The starting design was a 125-residue nanobody set against the GreA/GreB C-terminal domain-containing transcription elongation factor of Flavobacteriales. All structures and effects described here came from computation, not experiment.

Target sequence: MKNLKPIILLSEYQELRDLIKRNPNESKQLSEELDRAIVIKEEELNKKIIRVGSEVEFEVVKTKTKMKIQLVLPEESNLKAQKVSIFAPLGTALIGFSENDEVEWDMPGGKMLLKILKVSNEHLEI

Starting nanobody, numbered sequentially like the target: QVQLVESGGGSVQAGGSLRLSCAASGKTYSISAMGWFRQAPGKEREGVAALEVYLGIPYYADSVKGRFTVSLDNAKNTVYLQMNSLKPEDTALYYCAAGTGGSGGWGSLSSYYYWGQGTQVTVSA

Predicted complex (target, then binder):
């Protein structure tokens, strides 16, 4: 059950909506997630919130498998470099959540629970 | 707008091996699973194998476990199906598919939005 709502900075929410409008077939899951998002102003931004560009370490709760990825815009996606598009189900599951949150990722084998271990945003301008 | 092109089909005697390839092109960034389905004459299309692309987790139908291996070459956006110890009942048209793989399970047709044209595999006794 997804009780948590993603938290998205207003300016980035607007940019993501523009991106969704230009890519409607590829962004359905992201659009649904943004429909439920809490939109905040920069003054309310916590540096542990996952945003485009964030480096995220997480654990698959069931298997204890750990991964580290960077959340990126679709055209920057690179599986070898662990750069995950916000349009991918994994990217959509992470955006707007924070360290210690548990989120659902919709996998071929079923829904997986992820524990967000670390978010690094120090390379981002805000 | 993902395009999938299969190759590697053919005829082989029972006990033989084939390797299928599926090259993906286009806007692949929304894809989190790639898989193989097959359809024999008079039968419904069924899931054979699938791969979740970020963790590399494979899924197999019980009928092919231990004989088939699915793998991904990230640099080429190409998924492979290595088919060993082939049996006549493996004869079918094999389709590559791509999508999220989540809704309805890995072998559900509804979890895959893009499909190739198919490549024939024929296994003679």
């Amino acid at each position: 059950m997804k009780n948590l709502k993603p938290i998205i900075l207003l300016s980035e929410y607007q940019e993501l909506r523009d991106l969704i409008k230009r890519n409607p077939n590829e962004s359905k899951q992201l659009s649904e997630e943004l429909d439920r998002a809490i939109v905040i102003k920069e003054e309310e931004l916590n540096k542990k919130i996952i945003r485009v560009g964030s480096e995220v370490e997480f654990e698959v709760v069931k298997t204890k498998t750990k991964m580290k990825i960077q959340l990126v815009l679709p055209e920057e996606s690179n599986l070898k470099a662990q750069k995950v598009s916000i349009f991918a189900p994994l990217g959509t599951a992470l955006i707007g959540f924070s360290e210690n949150d548990e989120v659902e990722w919709d996998m071929p084998g079923g829904k997986m629970l992820l524990k967000i271990l670390k978010v690094s945003n120090e390379h981002l301008e805000i | 707008q993902v395009q999938l092109v299969e190759s590697g089909g053919g005829s082989v005697q029972a006990g033989g091996s084939l390797r299928l390839s599926c090259a993906a092109s286009g806007k692949t960034y929304s894809i989190s699973a790639m898989g193989w389905f097959r359809q024999a004459p008079g039968k419904e299309r069924e899931g054979v194998a699938a791969l979740e692309v970020y963790l590399g987790i494979p899924y197999y139908a019980d009928s092919v476990k231990g004989r088939f291996t699915v793998s991904l070459d990230n640099a080429k956006n190409t998924v492979y199906l290595q088919m060993n110890s082939l049996k006549p009942e493996d004869t079918a048209l094999y389709y590559c598919a791509a999508g999220t793989g989540g809704s309805g399970g890995w072998g559900s047709l509804s979890s895959y939005y893009y499909w190739g044209q198919g490549t024939q595999v024929t296994v003679s006794a």

CDR1 lay against the target's Glu26, Pro74 and Phe87. CDR2 covered a largely hydrophobic surface including Met67, Leu79, Val84 and Trp105, while CDR3 reached Pro89 and the loop around Pro108.

The first design placed leucine instead of Ser30, a CDR1 residue resting on the target's Glu26. Where this substitution was made, predicted affinity was preserved. Leucine also reached the target's Phe87, but the binder's Tyr29 lost its hydrogen bond to Asn23, perhaps cancelling the benefit. The starting sequence remained the working design.

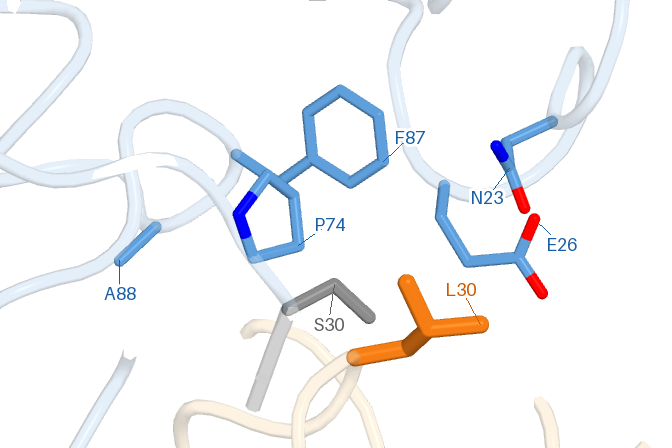
Leucine (orange) in place of Ser30 (gray), with target residues including Asn23, Glu26 and Phe87 in blue. Only one of the repeated predictions is pictured each time, with dashes for its possible hydrogen bonds; a bond that most other predictions lack is treated as absent in the text.

Next came isoleucine in place of Ser30, with phenylalanine in place of Leu55, which lay in CDR2 against the target's Met67 and Trp105. With both, the modelled hold on the target was essentially unchanged, and neither was kept. Each new side chain met only its predecessor's partners. The binder's Ile57 gained the target's Met107, while Tyr29 lost Asn23 and Phe87.

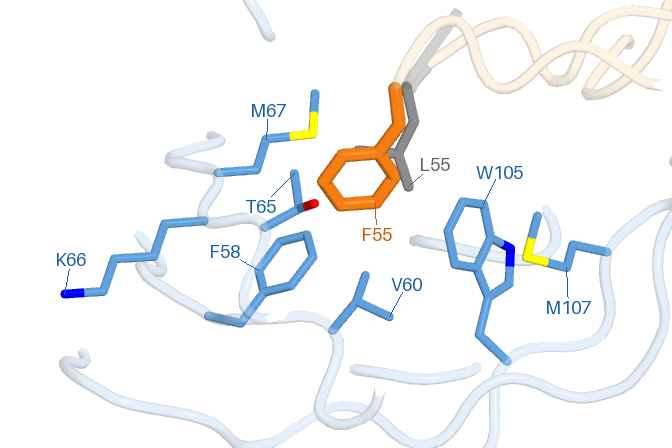
Phenylalanine in place of Leu55, beside the target's Met67 and Trp105.

Lysines were then put in place of Ser32, which sat on the target's Pro89, and CDR3's Gly102, which grazed Asp106, Met107 and Pro108. The pair was predicted to disfavor complex formation strongly and was discarded. No reliable pose emerged, though long, charged side chains may be costly to bury beside prolines.

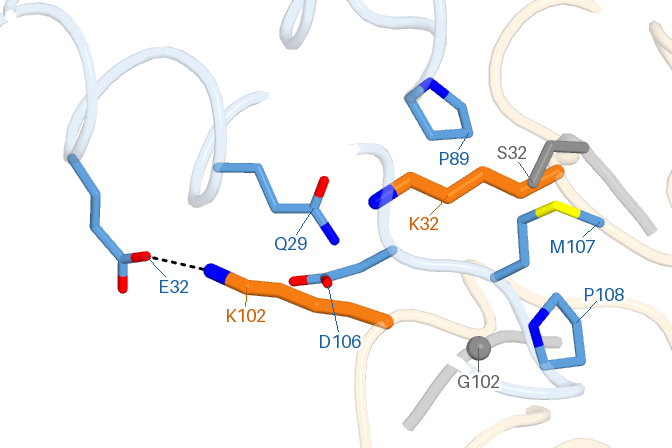
Lysines in place of Ser32 and Gly102, near the target's Pro89, Asp106 and Pro108.

Another design had leucine in place of both Gly102 and Ile57, the latter only brushing the target's Met107, and serine in place of Thr100, which rested on Pro89. All told, it was expected to bind no differently, and the working design stood. Leu57 settled on the target's Met107 and Leu102 on Pro89, Asp106 and Met107, while Ser100 drew back from Pro89, so gains and losses may have balanced.

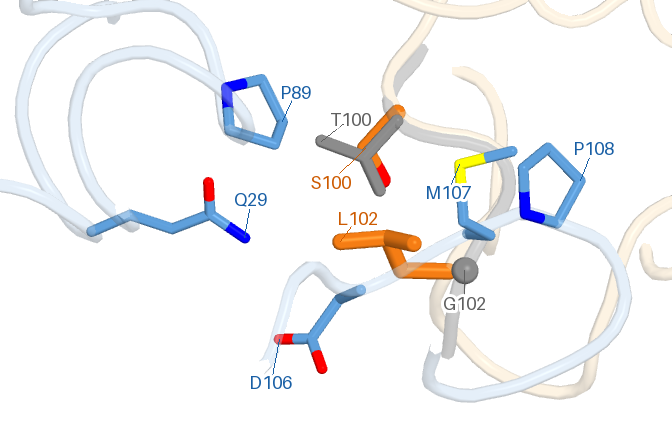
Leucine in place of Gly102 and serine in place of Thr100, near the target's Pro89 and Met107.

The binder was next given phenylalanine alone in place of Gly102, at the edge of the target's Pro108 loop. Predicted binding was impaired, and glycine stayed. The ring lay on the target's Met107 and Pro108, but the binder's Thr100 lost Pro89. Since leucine had been tolerated alongside other substitutions, the ring's shape may have mattered more than the loss of glycine.

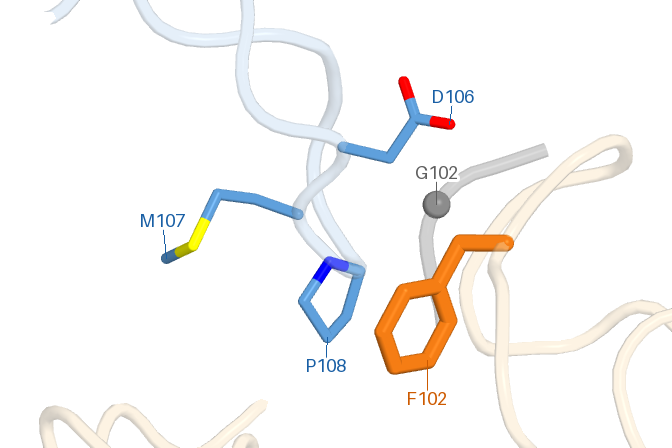
Phenylalanine in place of Gly102, beside the target's Asp106, Met107 and Pro108.

Threonines in place of Ser32, on the target's Pro89, and Gly105, skimming Pro108, were combined with glycine in place of Tyr59. That CDR2 tyrosine had covered the target's Pro108 and Gly109 and hydrogen-bonded to the latter's backbone. The predicted outcome was a loss of affinity, and the set was dropped. The pose was uncertain; removing the ring was a plausible but unisolated cause.

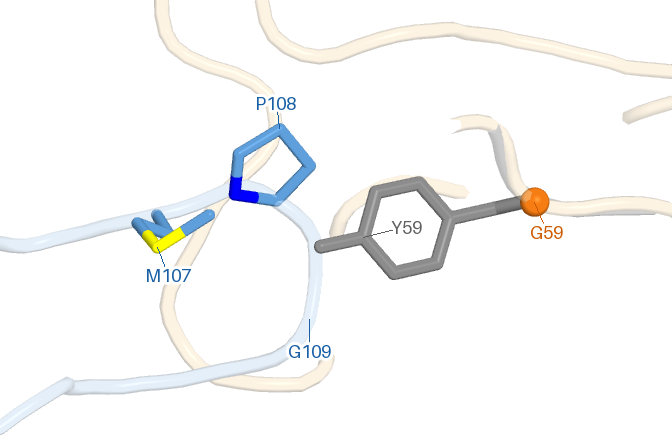
Glycine in place of Tyr59, laid onto the earlier pose beside the target's Pro108 and Gly109.

The following design carried leucine in place of Tyr29, asparagine in place of Tyr54 and glutamate in place of Gly101. Tyr29 had touched the target's Asn23, Glu26, Pro74 and Phe87; Tyr54 had lain among Leu79, Val84, Ala88, Leu90 and Trp105; Gly101 had brushed Met107 and Pro108. Where these substitutions were made, computed affinity fell steeply, and none was retained. The complex could not be placed reliably, possibly because both aromatic anchors were gone.

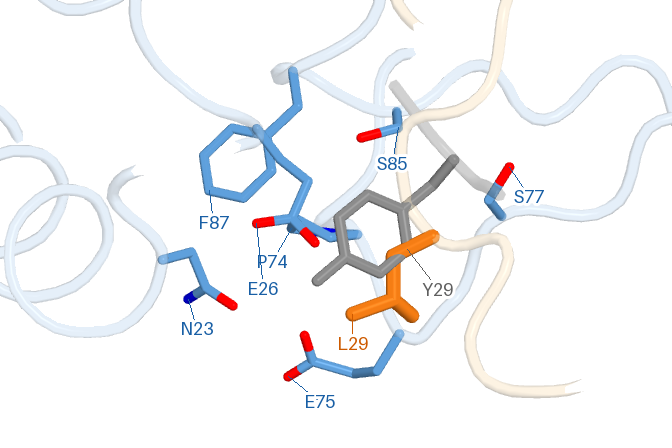
Leucine in place of Tyr29, near the target's Asn23, Glu26, Pro74 and Phe87.

Phenylalanines were then introduced in place of Leu55, on the target's Met67 and Trp105, and CDR3's Trp106, which lay on Pro108 and shared a backbone hydrogen bond with it. With these, the modelled hold tightened greatly, and this became the working design. Phe55 additionally reached the target's Phe58, Ile69 and Gln82, whereas Phe106 hardly met Pro108. The binder's Ala33 and Ala50 closed on Pro108, and Tyr54 bonded to the target's Ser85 backbone, although Tyr59's hydrogen bond and some other packing were lost. Because Phe55 had brought no gain alongside Ile30, the smaller residue at 106 may have let it seat more deeply, but neither substitution was tested alone.

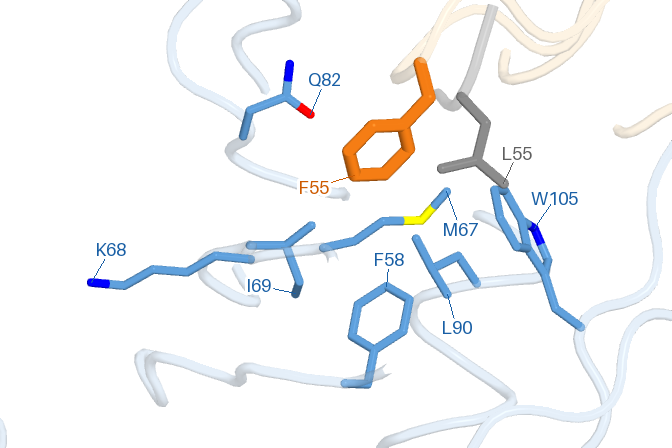
Phenylalanine in place of Leu55, among the target's Phe58, Met67, Ile69, Gln82 and Trp105.

Histidine in place of that Phe55 came with threonine in place of Tyr54 and asparagine in place of Gly102. Tyr54 had been touching the target's Leu79, Val84 and Ala88 and bonding to Gln82 and Ser85, while Gly102 skimmed Asp106 and Met107. The combination was predicted to disfavor complex formation heavily and was set aside. No dependable pose was found; smaller, more polar residues presumably suited the hydrophobic surface poorly.

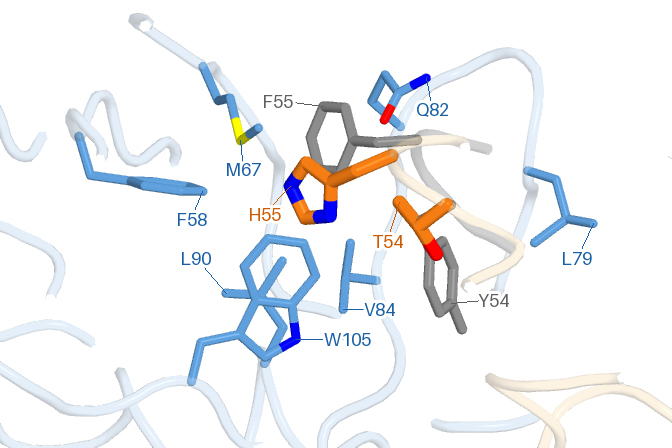
Histidine in place of Phe55 and threonine in place of Tyr54, laid onto the earlier pose near the target's Met67, Val84 and Trp105.

Leucine in place of Ser30 was tried again, the serine now making only glancing contact with the target's Glu26. All told, this variant was expected to bind more strongly, and it became the working design. Leucine packed against the target's Glu26 and Phe87 as before, but no contact was lost elsewhere, which may explain the different result.

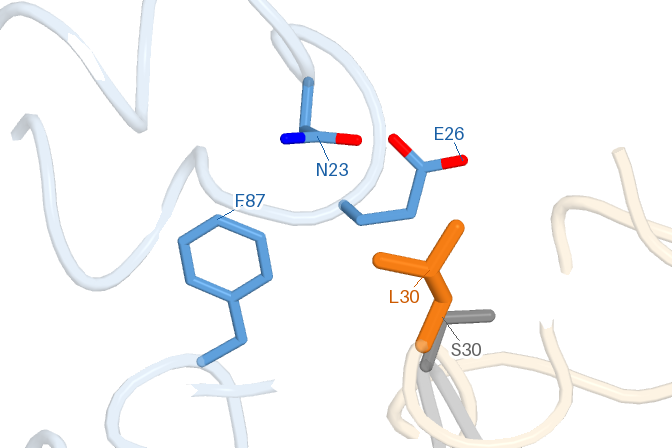
Leucine in place of Ser30, beside the target's Glu26 and Phe87.

The binder then received methionine in place of Tyr54, which lay on the target's Leu79, Val84 and Ala88 and bonded to the Ser85 backbone. Predicted binding suffered, so tyrosine stayed. Methionine touched the target's Leu79, Gln82 and Val84 but lost Ala88 and the Ser85 bond, and the binder's Phe55 lost Gln82. Hydrophobicity alone apparently could not replace a hydroxyl-bearing ring.

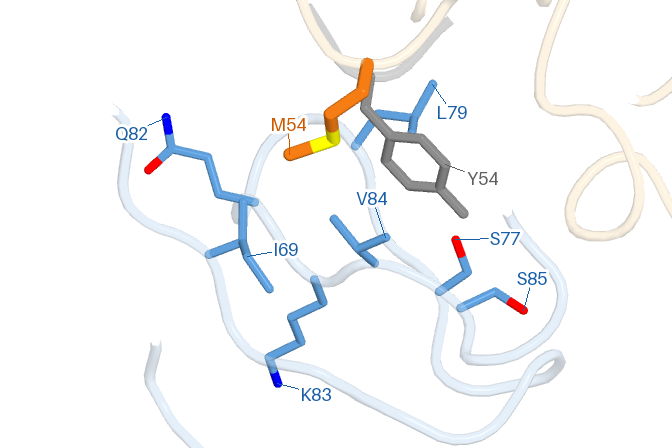
Methionine in place of Tyr54, near the target's Leu79, Gln82, Val84 and Ser85.

Isoleucine in place of the same Tyr54 was combined with tyrosine in place of Thr100, on the target's Pro89, and tryptophan in place of Gly101, near Met107 and Pro108. The predicted outcome was a large loss of affinity, and all were dropped. Without a trustworthy pose, the loss of Tyr54 and crowding in CDR3 were both possible causes.

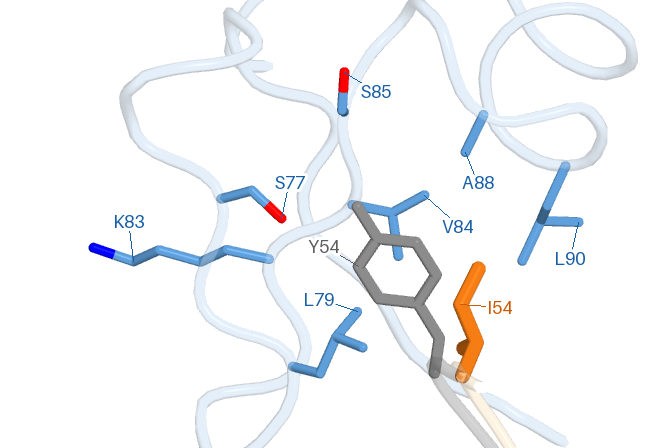
Isoleucine in place of Tyr54, near the target's Leu79, Val84 and Ala88.

Leucine was then placed instead of Thr100, against the target's Pro89. Where this was done, computed affinity held level, and threonine was retained. Leucine found no partner beyond Pro89 and the binder's Tyr113 lost the target's Glu26, suggesting that extra bulk offered little here.

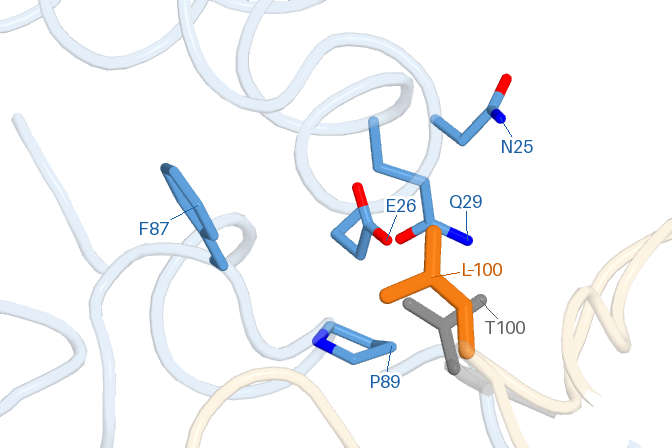
Leucine in place of Thr100, near the target's Glu26 and Pro89.

A further design had glutamine in place of CDR2's Val53, on the target's Leu79; serine in place of Thr100, on Pro89; and threonine in place of Gly105, whose backbone bonded to that of Pro108. With these, the modelled hold tightened, and the variant became the working design. Gln53 and Ser100 kept the same partners, while Thr105 lost the bond and merely grazed Pro108. The contacts did not explain the gain, and no substitution could be credited individually.

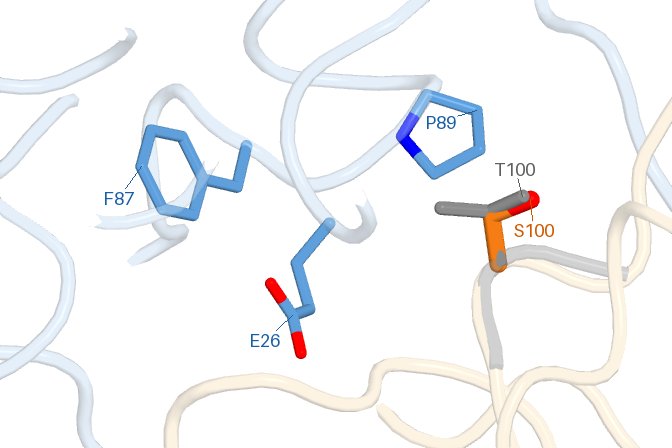
Serine in place of Thr100, near the target's Phe87 and Pro89.

Serine was then put in place of Phe55, which sat among the target's Met67, Ile69, Gln82, Leu90 and Trp105. This was predicted to disfavor complex formation strongly, and phenylalanine was kept. Serine only brushed the target's Trp105 and Met107. The binder's Glu52 gained Pro108, but Tyr54 lost its backbone bond to Gln82. The small polar side chain probably left a hydrophobic pocket empty.

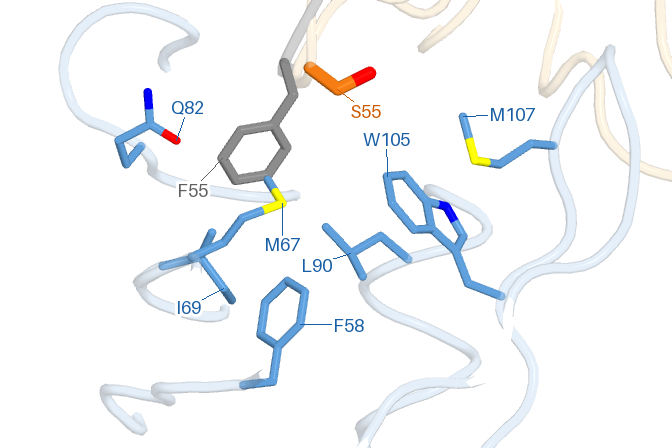
Serine in place of Phe55, near the target's Met67, Ile69, Leu90 and Trp105.

The best design overall carried Leu30, Gln53, Phe55, Ser100, Thr105 and Phe106. Its interface was modelled with confidence, and its predicted binding was far stronger than at the start.

Final sequence: QVQLVESGGGSVQAGGSLRLSCAASGKTYLISAMGWFRQAPGKEREGVAALEQYFGIPYYADSVKGRFTVSLDNAKNTVYLQMNSLKPEDTALYYCAAGSGGSGTFGSLSSYYYWGQGTQVTVSA

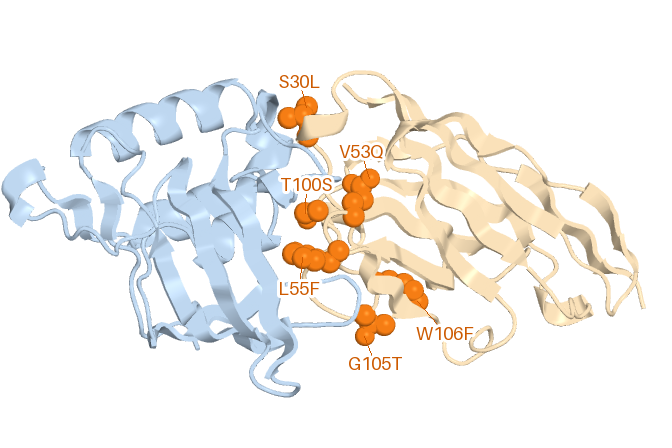
The final complex, with the target pale blue, the binder pale orange and the substituted side chains as orange spheres.

Taken together, the predictions favored an interface centered on aromatic residues in CDR2: Phe55, filling the target's pocket around Met67, Ile69 and Trp105, and Tyr54, lying on Leu79 and Val84 while bonding to the Ser85 backbone. Phe55 paid off in the company of Phe106, and only then did Leu30 help by covering the target's Glu26 and Phe87. The binder's Tyr29 and Tyr59, on the target's Pro74 and Pro108 respectively, appeared worth keeping, though neither was tested alone. Position 100 accepted serine, threonine or leucine against the target's Pro89. The predictions argued against giving up either ring at 54 and 55, against phenylalanine at 102 and, less certainly, against charged or very large side chains at binder positions 32, 101 and 102.